# Fitting an antibody Fv to ribosomal protein bS20

Our target is small ribosomal subunit protein bS20 from Synechococcus: MANIKSAQKRIAVAERNRLRNRMYNAGVRTLVKKCLGACTAHGAHPDEAGRELVTTSVRAAFSRIDKAVKRGVLHRNAAAHQKSRLSRVVKQALEPAPPAPSAHG

Our starting binder is an antibody Fv: VH: QVQLVQSGAEVKKPGASVKVSCKAFGYDFESYPLHWVRQAPGQGLEWVGWILPLDGKTKYAQKFQGRVTMTRDTSISTAYMELSRLRSDDTAVYYCARETYDEGGQPRQVWGQGTMVTVSS VL: DIQMTQSPSSVSASVGDRVTIACRASQDISNYLNWYQQRPGKAPQLLIYAADNLESGVPSRFSGSGSGTDFTLTINSLQPEDFATYYCQQSGSSPYTFGGGTKLEIK

The predicted pose of the binder on its target:
């Protein structure tokens, strides 16, 4: 039979987990927002530095999402949805203007 | 209102180093690359390199490789360019530049006011 | 490095004239070509990005064209504020090389 001390321990663990979950989710939102910003900037004025920033930022966001899933903070279905959305935005931003190889005249 | 503010003019002797700062206001510092460009008096523009403030990754023009170091402090939204072993032909105005958004939400490029670095004996 | 050759190095023109400035890249840069205007004592300002797109706030008398290796900046009906130095720049790969500049002077 669980005693009062065992119930109090479960309450304290739940409180720590709520705080940890909030911190992980905020970190995911921050990195997703930074990645979306990099995609918008590169889409407007495409260049080498913009391509690198988009690549770096999506890698950082995915890593944070994966850590949140591993820690049980983020459900794997929600993680898949976020990654799928981010991948589409990144793909659009990294697609160059149509190349003009036939203009090598 | 988005703005890049650079440190003041510097006078240096050959062989010294200089560190120019570029503080960003009114935007998300980490979401945009930052470039350094210089212009010697009466001359054209010359790209020095870029830094990604998110992770500090850099790329430099080959002629500056080994003499230039670009860094940033994200806590104060400031980028730095340090140029060592200065020569008289490093005398130039040094600019920082990056992408941002105007009030209508349209991307546009913003430049700092420039920092004159004079190298003379 | 990709070399950017700009011509002419200077041009003398009158208010109301049409001016064209050419820029040639040493290799195919697709449309990764920018045009800058620089007035004396000021930082450069982006006019045209991706060969033919006007930056926000740039008057429509400016236009860009070209792709691959040959690019042109055209200024229709010159205004007094257009007398400045113009630079092309490739932004597709490091180093981001600039052309030598074209100084546009009042006749």
């Amino acid at each position: 039979m669980a005693n009062i001390k065992s119930a109090q321990k479960r309450i304290a663990v739940a409180e720590r987990n709520r705080l940890r979950n909030r911190m992980y989710n905020a970190g995911v939102r921050t990195l997703v927002k930074k990645c979306l910003g990099a995609c918008t900037a590169h889409g407007a004025h495409p260049d080498e530095a913009g391509r690198e920033l988009v690549t770096t930022s999506v890698r950082a966001a995915f890593s944070r999402i994966d850590k949140a899933v591993k820690r049980g903070v983020l459900h794997r279905n929600a993680a898949a949805h976020q990654k799928s959305r981010l991948s589409r935005v990144v793909k659009q931003a990294l697609e160059p203007a149509p190349p003009a190889p036939s203009a090598h005249g | 209102q988005v703005q890049l503010v650079q440190s003041g003019a510097e006078v240096k002797k050959p062989g010294a180093s200089v560190k120019v700062s570029c503080k960003a206001f009114g935007y998300d510092f980490e979401s945009y690359p930052l470039h350094w460009v210089r212009q010697a008096p009466g001359q054209g523009l010359e790209w020095v390199g870029w830094i990604l403030p998110l992770d500090g990754k850099t790329k430099y023009a080959q002629k500056f490789q080994g003499r230039v170091t670009m860094t940033r402090d994200t806590s104060i939204s400031t980028a730095y360019m340090e140029l060592s072993r200065l020569r008289s032909d490093d005398t130039a105005v040094y600019y920082c530049a990056r992408e941002t958004y105007d009030e209508g939400g349209q991307p546009r490029q913003v430049w700092g006011q420039g920092t004159m670095v004079t190298v003379s004996s | 490095d990709i070399q950017m050759t700009q011509s002419p190095s200077s041009v003398s023109a009158s208010v109301g004239d049409r001016v064209t400035i050419a820029c040639r890249a040493s290799q195919d840069i697709s449309n990764y070509l920018n045009w800058y205007q620089q007035r004396p004592g000021k930082a450069p300002q982006l006019l045209i990005y991706a060969a033919d797109n006007l930056e926000s706030g740039v008057p429509s008398r400016f236009s860009g064209s070209g792709s691959g290796t040959d690019f042109t900046l055209t200024i229709n009906s010159l205004q007094p504020e257009d007398f400045a130095t113009y630079y092309c720049q490739q932004s597709g790969s490091s180093p981001y090389t600039f052309g030598g500049g074209t100084k546009l002077e009042i006749k």

The site runs from target K34 to S57, across two helical stretches and the H45, P46, D47 loop between them. VH covers the hydrophobic patch at A49 and L53 and pairs charges with K34, E48 and E52, while VL meets the loop and E48.

Binder residues always carry VH or VL here, and bare residue names belong to the target. Numbering is sequential along each chain. The structures are computed, and every verdict on binding is a prediction drawn from a modeled interface, with nothing measured. Each round makes replacements in the best design so far, which we call the incumbent.

## Around the target's loop and its flanking helices

Round 1 tries VH D55->S + VH R108->Y + VL Y96->K, and the variant is predicted to bind far worse. In the incumbent, VL Y96 of CDR-L3 lies against D47 and E48, hydrogen bonding to D47 and to the backbone of E48 and A49. VH D55 rests on T56, and VH R108 grazes H45. Lysine might seem suited to this acidic stretch, but it probably cannot stand in for a ring with a precisely placed hydroxyl. That is an inference, since the variant has no reliable pose and the replacements come together.

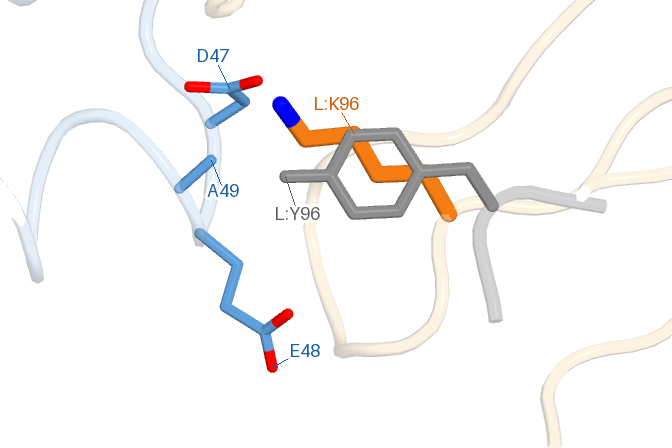
VL Y96->K overlaid on the earlier pose by D47, E48 and A49, with the old side chain gray, the new one orange and target residues blue. These views use one predicted model apiece and draw its polar contacts as dashes; the discussion ignores those that don't recur across predictions.

Round 2 brings VH S31->D + VH H35->A + VH W50->Y. Predicted binding is far worse. VH S31 and VH H35, in CDR-H1, only skim the target, whereas VH W50 in CDR-H2 hydrogen bonds to E48 and covers A49 and E52. Tyrosine has a smaller ring and puts its donor elsewhere, making it the natural suspect, though the model cannot place this variant with confidence.

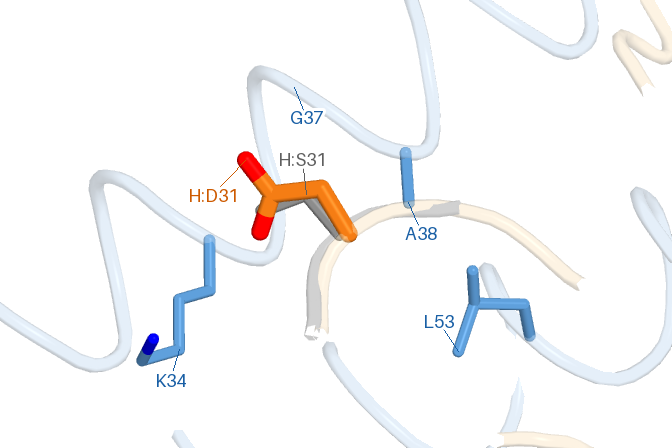
VH S31->D overlaid on the earlier pose, with K34, G37, A38 and L53.

Round 3 makes a single replacement, VL E55->D, which is predicted to bind better and becomes the incumbent. This CDR-L2 glutamate hydrogen bonds to H45. Aspartate keeps the charge but is one carbon shorter, and it holds no lasting contact with the target. So we give up a hydrogen bond and still gain, which the contacts do not explain.

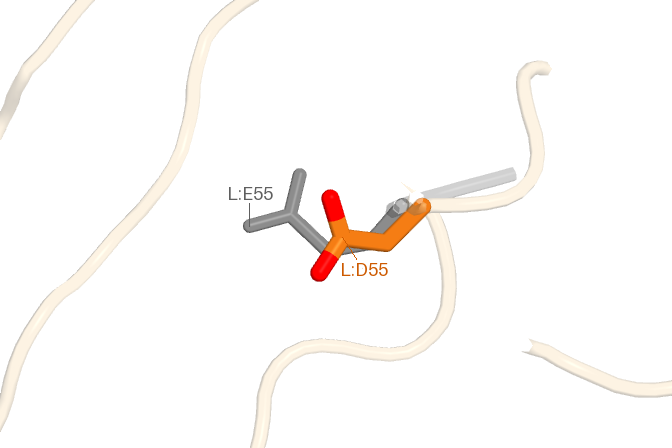
VL E55->D, with the earlier binder overlaid on the variant's pose.

In round 4, VH Y32->H + VH Q109->I + VL D55->E is predicted to bind worse. VH Y32 now only brushes L53, as does the histidine replacing it, and VH I109 picks up a faint touch on H45. Notice that the restored glutamate does not recover its bond to H45. Elsewhere, VH W50 loses its hydrogen bond to E48. Either that loss or the reversal of round 3 could account for the setback.

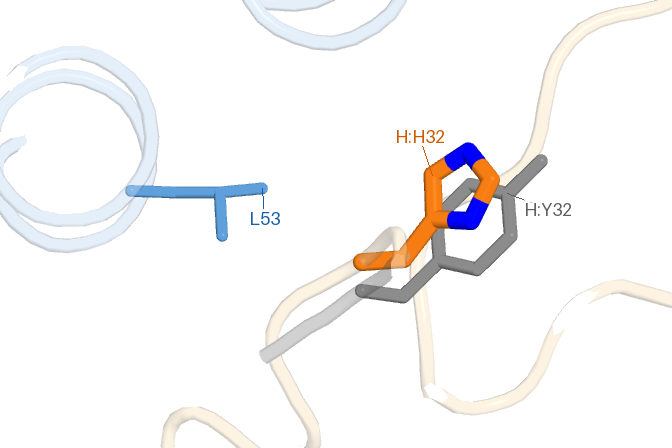
VH Y32->H beside L53.

## The charged side chains K34 and E48

Round 5 combines VH D28->E + VH W50->S + VL S30->I, giving far worse predicted binding. In the incumbent, VH D28 forms a salt bridge with K34, and VL S30 has no regular partner. No trustworthy pose emerges, but serine could hardly span E48, A49 and E52 as VH W50 does. Together with round 2, this suggests that the large indole matters.

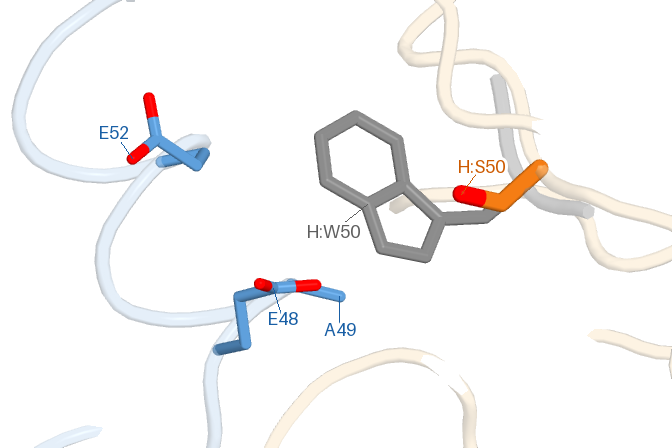
VH W50->S overlaid on the earlier pose, with E48, A49 and E52.

Round 6 is VH K59->I + VL A50->L + VL S94->N, and it is predicted to bind far worse. Think about how E48 is held: VH K59 offers a salt bridge, while VL S94 hydrogen bonds through both side chain and backbone. Isoleucine removes the charge, and asparagine changes the donor's reach. Leucine also adds bulk where VL A50 just meets H45. With the variant's placement uncertain, a disrupted grip on E48 is a plausible reading.

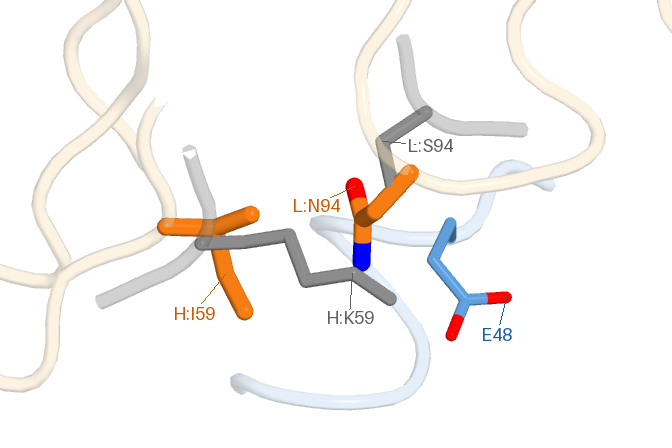
VL S94->N and VH K59->I around E48.

## From P46 to the helix face at L53

For round 7 we have VH L34->I + VL Y32->K + VL D55->A. This design is predicted to bind better, and all three replacements carry forward. VL Y32, in CDR-L1, leans on P46, which the lysine only brushes. The other two positions make no sustained target contact before or after. Adding a lysine and removing an aspartate may suit a site bearing D47, E48 and E52, but no new contact explains the gain, and no single replacement can claim it.

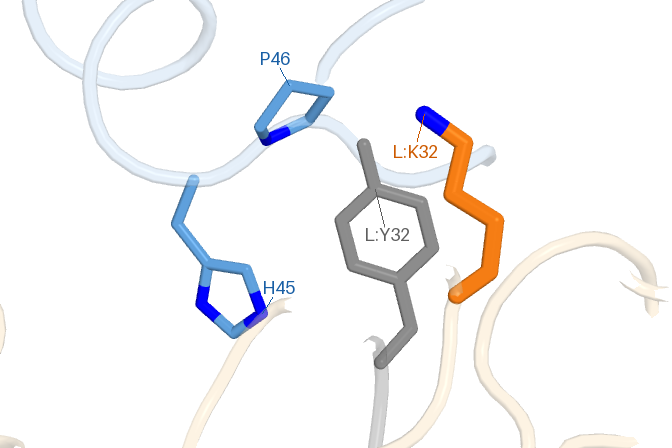
VL Y32->K near H45 and P46.

Round 8 tests VH P33->M + VH L54->H + VL A50->Q, and the prediction is far worse binding. VH P33 sits against A49 and L53, and VH L54 lies along L53, T56 and S57. Methionine trades a compact ring for a long flexible chain, while histidine brings polarity to a largely nonpolar contact. Either could spoil the fit, as could the larger glutamine near H45. There is no dependable pose to decide among them.

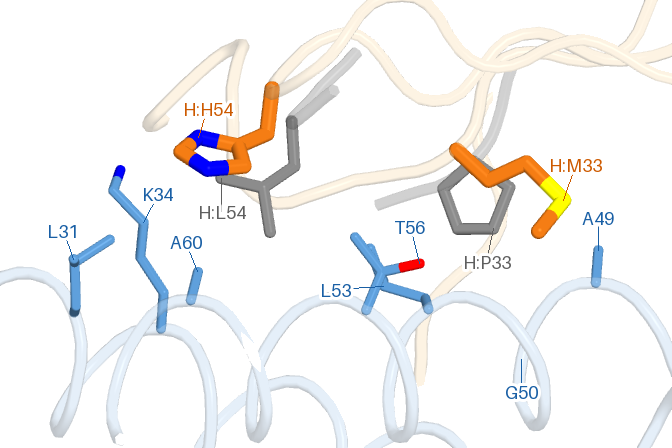
VH L54->H and VH P33->M overlaid on the earlier pose, with target residues including A49, L53 and T56.

With VH D28->E + VH L52->N + VH Y101->H, round 9 is predicted to bind far worse. Here we can follow the changes. VH E28 still touches K34, but the salt bridge is gone. VH N52 keeps L53 and gains a hydrogen bond to T56, yet gives up the leucine's packing on E52. In CDR-H3, VH H101 loses the tyrosine's bond to the A41 backbone and shifts from A41 and A44 to T40 and A41.

Elsewhere, VH D55 comes close to the like-charged E52, and VL Y96 stops packing against E48. New contacts from VH P107 to A44 and from VL S93 to E48 apparently do not make up the difference.

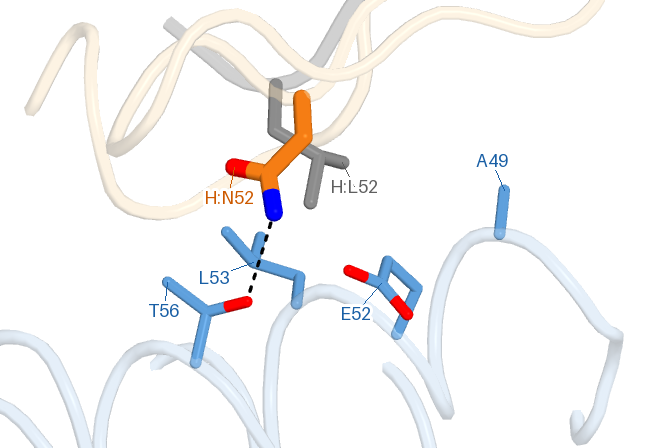
VH L52->N among A49, E52, L53 and T56.

Round 10 introduces VH L52->P + VH K57->L + VL Y96->A. The variant is predicted to bind far worse. Each replacement removes a working side chain: VH L52 lies over E52 and L53, VH K57 pairs with the charge of E52, and VL Y96 bonds to the backbone of E48 and A49. Proline may also distort CDR-H2. The model finds no convincing arrangement, and we cannot divide the blame.

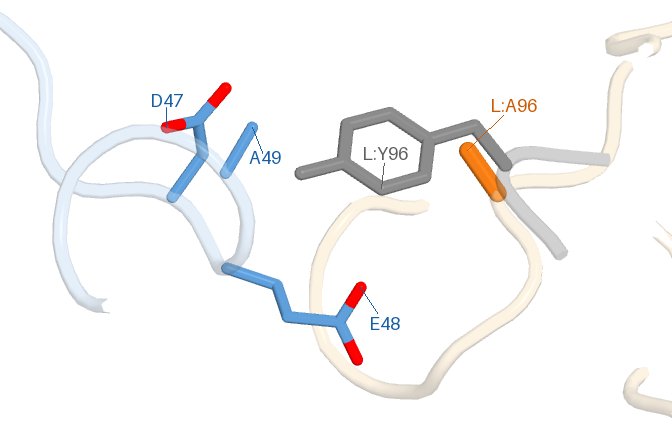
VL Y96->A overlaid on the earlier pose, with D47, E48 and A49.

Round 11, VH P33->S + VH D55->L + VL G92->Y, is predicted to bind far worse. Serine offers A49 and L53 less nonpolar surface than proline, and leucine cannot make the hydrogen bond that VH D55 now has with T56. Tyrosine puts a large ring where VL G92 just reaches E48. The new contacts are unresolved, but both variants that alter VH P33 fare badly, hinting that its shape is useful.

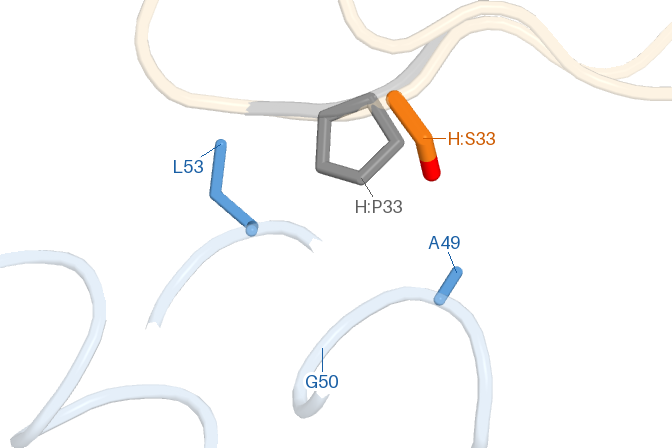
VH P33->S facing A49, G50 and L53.

## Where CDR-H3 and CDR-L3 meet H45 to E48

Round 12 tries VH Q106->T + VH Q109->A + VL S91->D. It is predicted to bind better and takes over as incumbent. Neither VH position engages the target steadily, before or after. VL S91 only skims H45, D47 and E48, whereas the aspartate hydrogen bonds to H45 and rests against D47. That brings like charges together, and VL S94 also loses its backbone bond to E48. The bond to H45 may outweigh these costs, although the VH replacements could contribute indirectly.

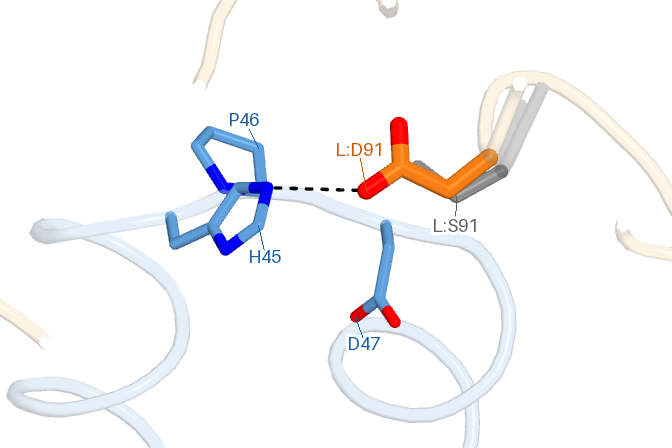
VL S91->D beside H45, P46 and D47.

In round 13, the replacements are VH L52->I + VH E99->D + VL D91->G, and predicted binding is worse. Isoleucine preserves the contacts with E52 and L53, though nearby VH L54 slips off L53. The shorter VH D99 loses both the hydrogen bond and the packing with H45, and sits near the negative D47. VL G91 also gives up its bond to H45. A new backbone bond between VL G92 and E48 seems too little to compensate.

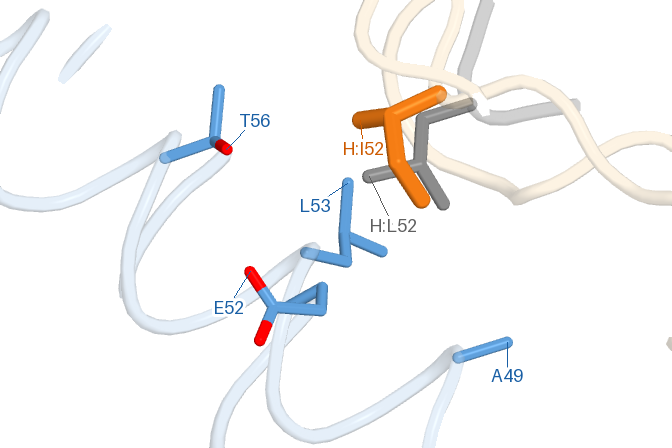
VH L52->I with A49, E52, L53 and T56.

Round 14 changes only VL S94->K, and the design is predicted to bind far worse. This time we can assign the effect to one position. The serine hydrogen bonds to E48, and you might expect lysine to turn that into a salt bridge. Instead, the model no longer settles on a pose. Most likely there is room for a short donor here, and opposite charge cannot rescue a long side chain.

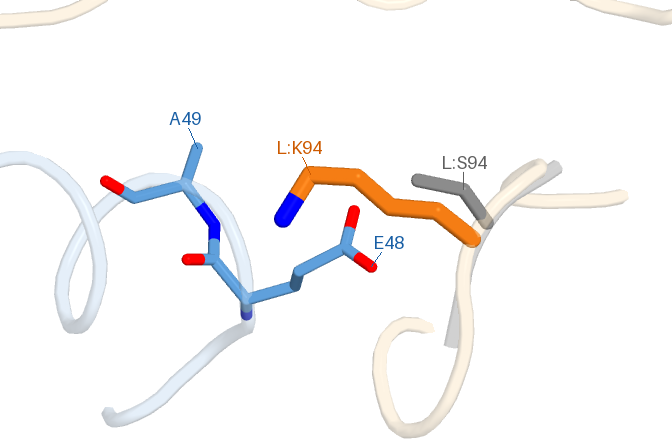
VL S94->K overlaid on the earlier pose, with E48 and A49.

Round 15 takes VH G105->H + VL N34->T + VL S94->W, for far worse predicted binding. VH G105 lightly touches A44, VL N34 hydrogen bonds to H45, and VL S94 holds E48. We have no reliable view of the new side chains. Tryptophan would fit the crowding explanation from round 14, while threonine may fall short of H45.

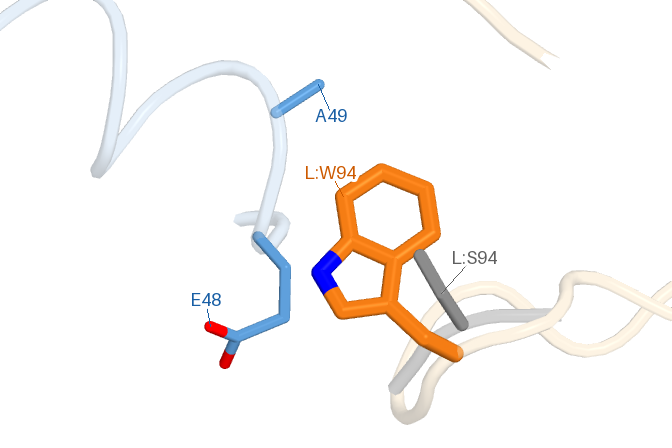
VL S94->W next to E48 and A49.

Round 16 offers VL K32->V + VL N34->T + VL S94->R, which is predicted to bind far worse. Valine removes a positive charge at the edge of P46, threonine again puts the H45 bond at risk, and arginine replaces the small partner of E48. The pose is again uncertain. Bulk at VL position 94 could be enough, so we cannot judge VL N34->T separately.

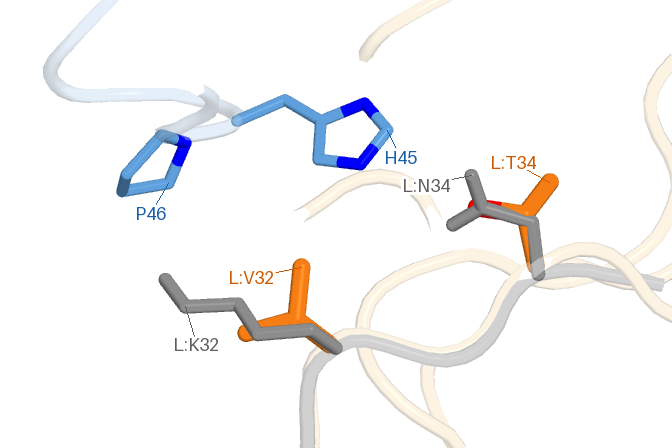
VL K32->V and VL N34->T overlaid on the earlier pose, with H45 and P46.

## The whole interface

The best design overall comes from round 12. Relative to the start, it carries VH L34->I + VH Q106->T + VH Q109->A + VL Y32->K + VL E55->A + VL S91->D. It is predicted to bind far better than the starting Fv, with moderate confidence in the modeled interface.

Here is its sequence: VH: QVQLVQSGAEVKKPGASVKVSCKAFGYDFESYPIHWVRQAPGQGLEWVGWILPLDGKTKYAQKFQGRVTMTRDTSISTAYMELSRLRSDDTAVYYCARETYDEGGTPRAVWGQGTMVTVSS VL: DIQMTQSPSSVSASVGDRVTIACRASQDISNKLNWYQQRPGKAPQLLIYAADNLASGVPSRFSGSGSGTDFTLTINSLQPEDFATYYCQQDGSSPYTFGGGTKLEIK

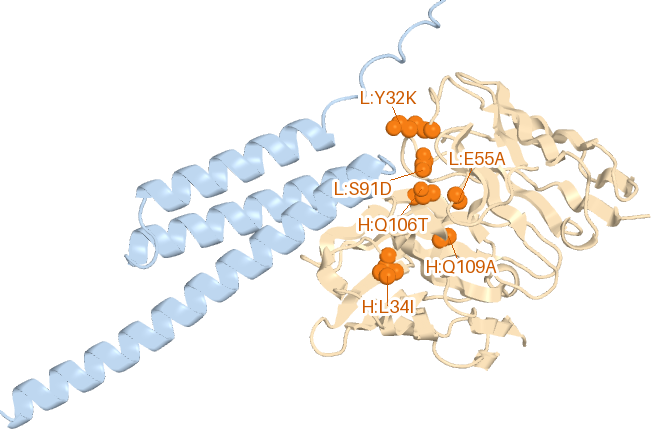
The final complex, with the target pale blue, the binder pale orange and side chains that differ from the start as orange spheres.

So what does this target want? Along A49 to S57, the predictions favor nonpolar cover from VH P33, VH L52 and VH L54, the large ring of VH W50, and a hydrogen bond from VH D55 to T56. The favored design pairs acidic VH D28 and VH E30 with K34, and basic VH K57 and VH K59 with E52 and E48, respectively. It surrounds H45 with polar partners, VH E99, VL N34 and VL D91, and meets E48 with the small hydroxyl side chain of VL S94 and the aromatic VL Y96.

The predictions leave room for change at the margins, such as VL positions 32 and 55. They argue against shrinking VH W50 or VL Y96, putting polar groups over L53, or stripping H45 of its CDR3 partners, though those lessons rest on combined replacements. The most direct warning is at VL S94: the predictions favor keeping it small, even when a longer side chain offers the complementary charge.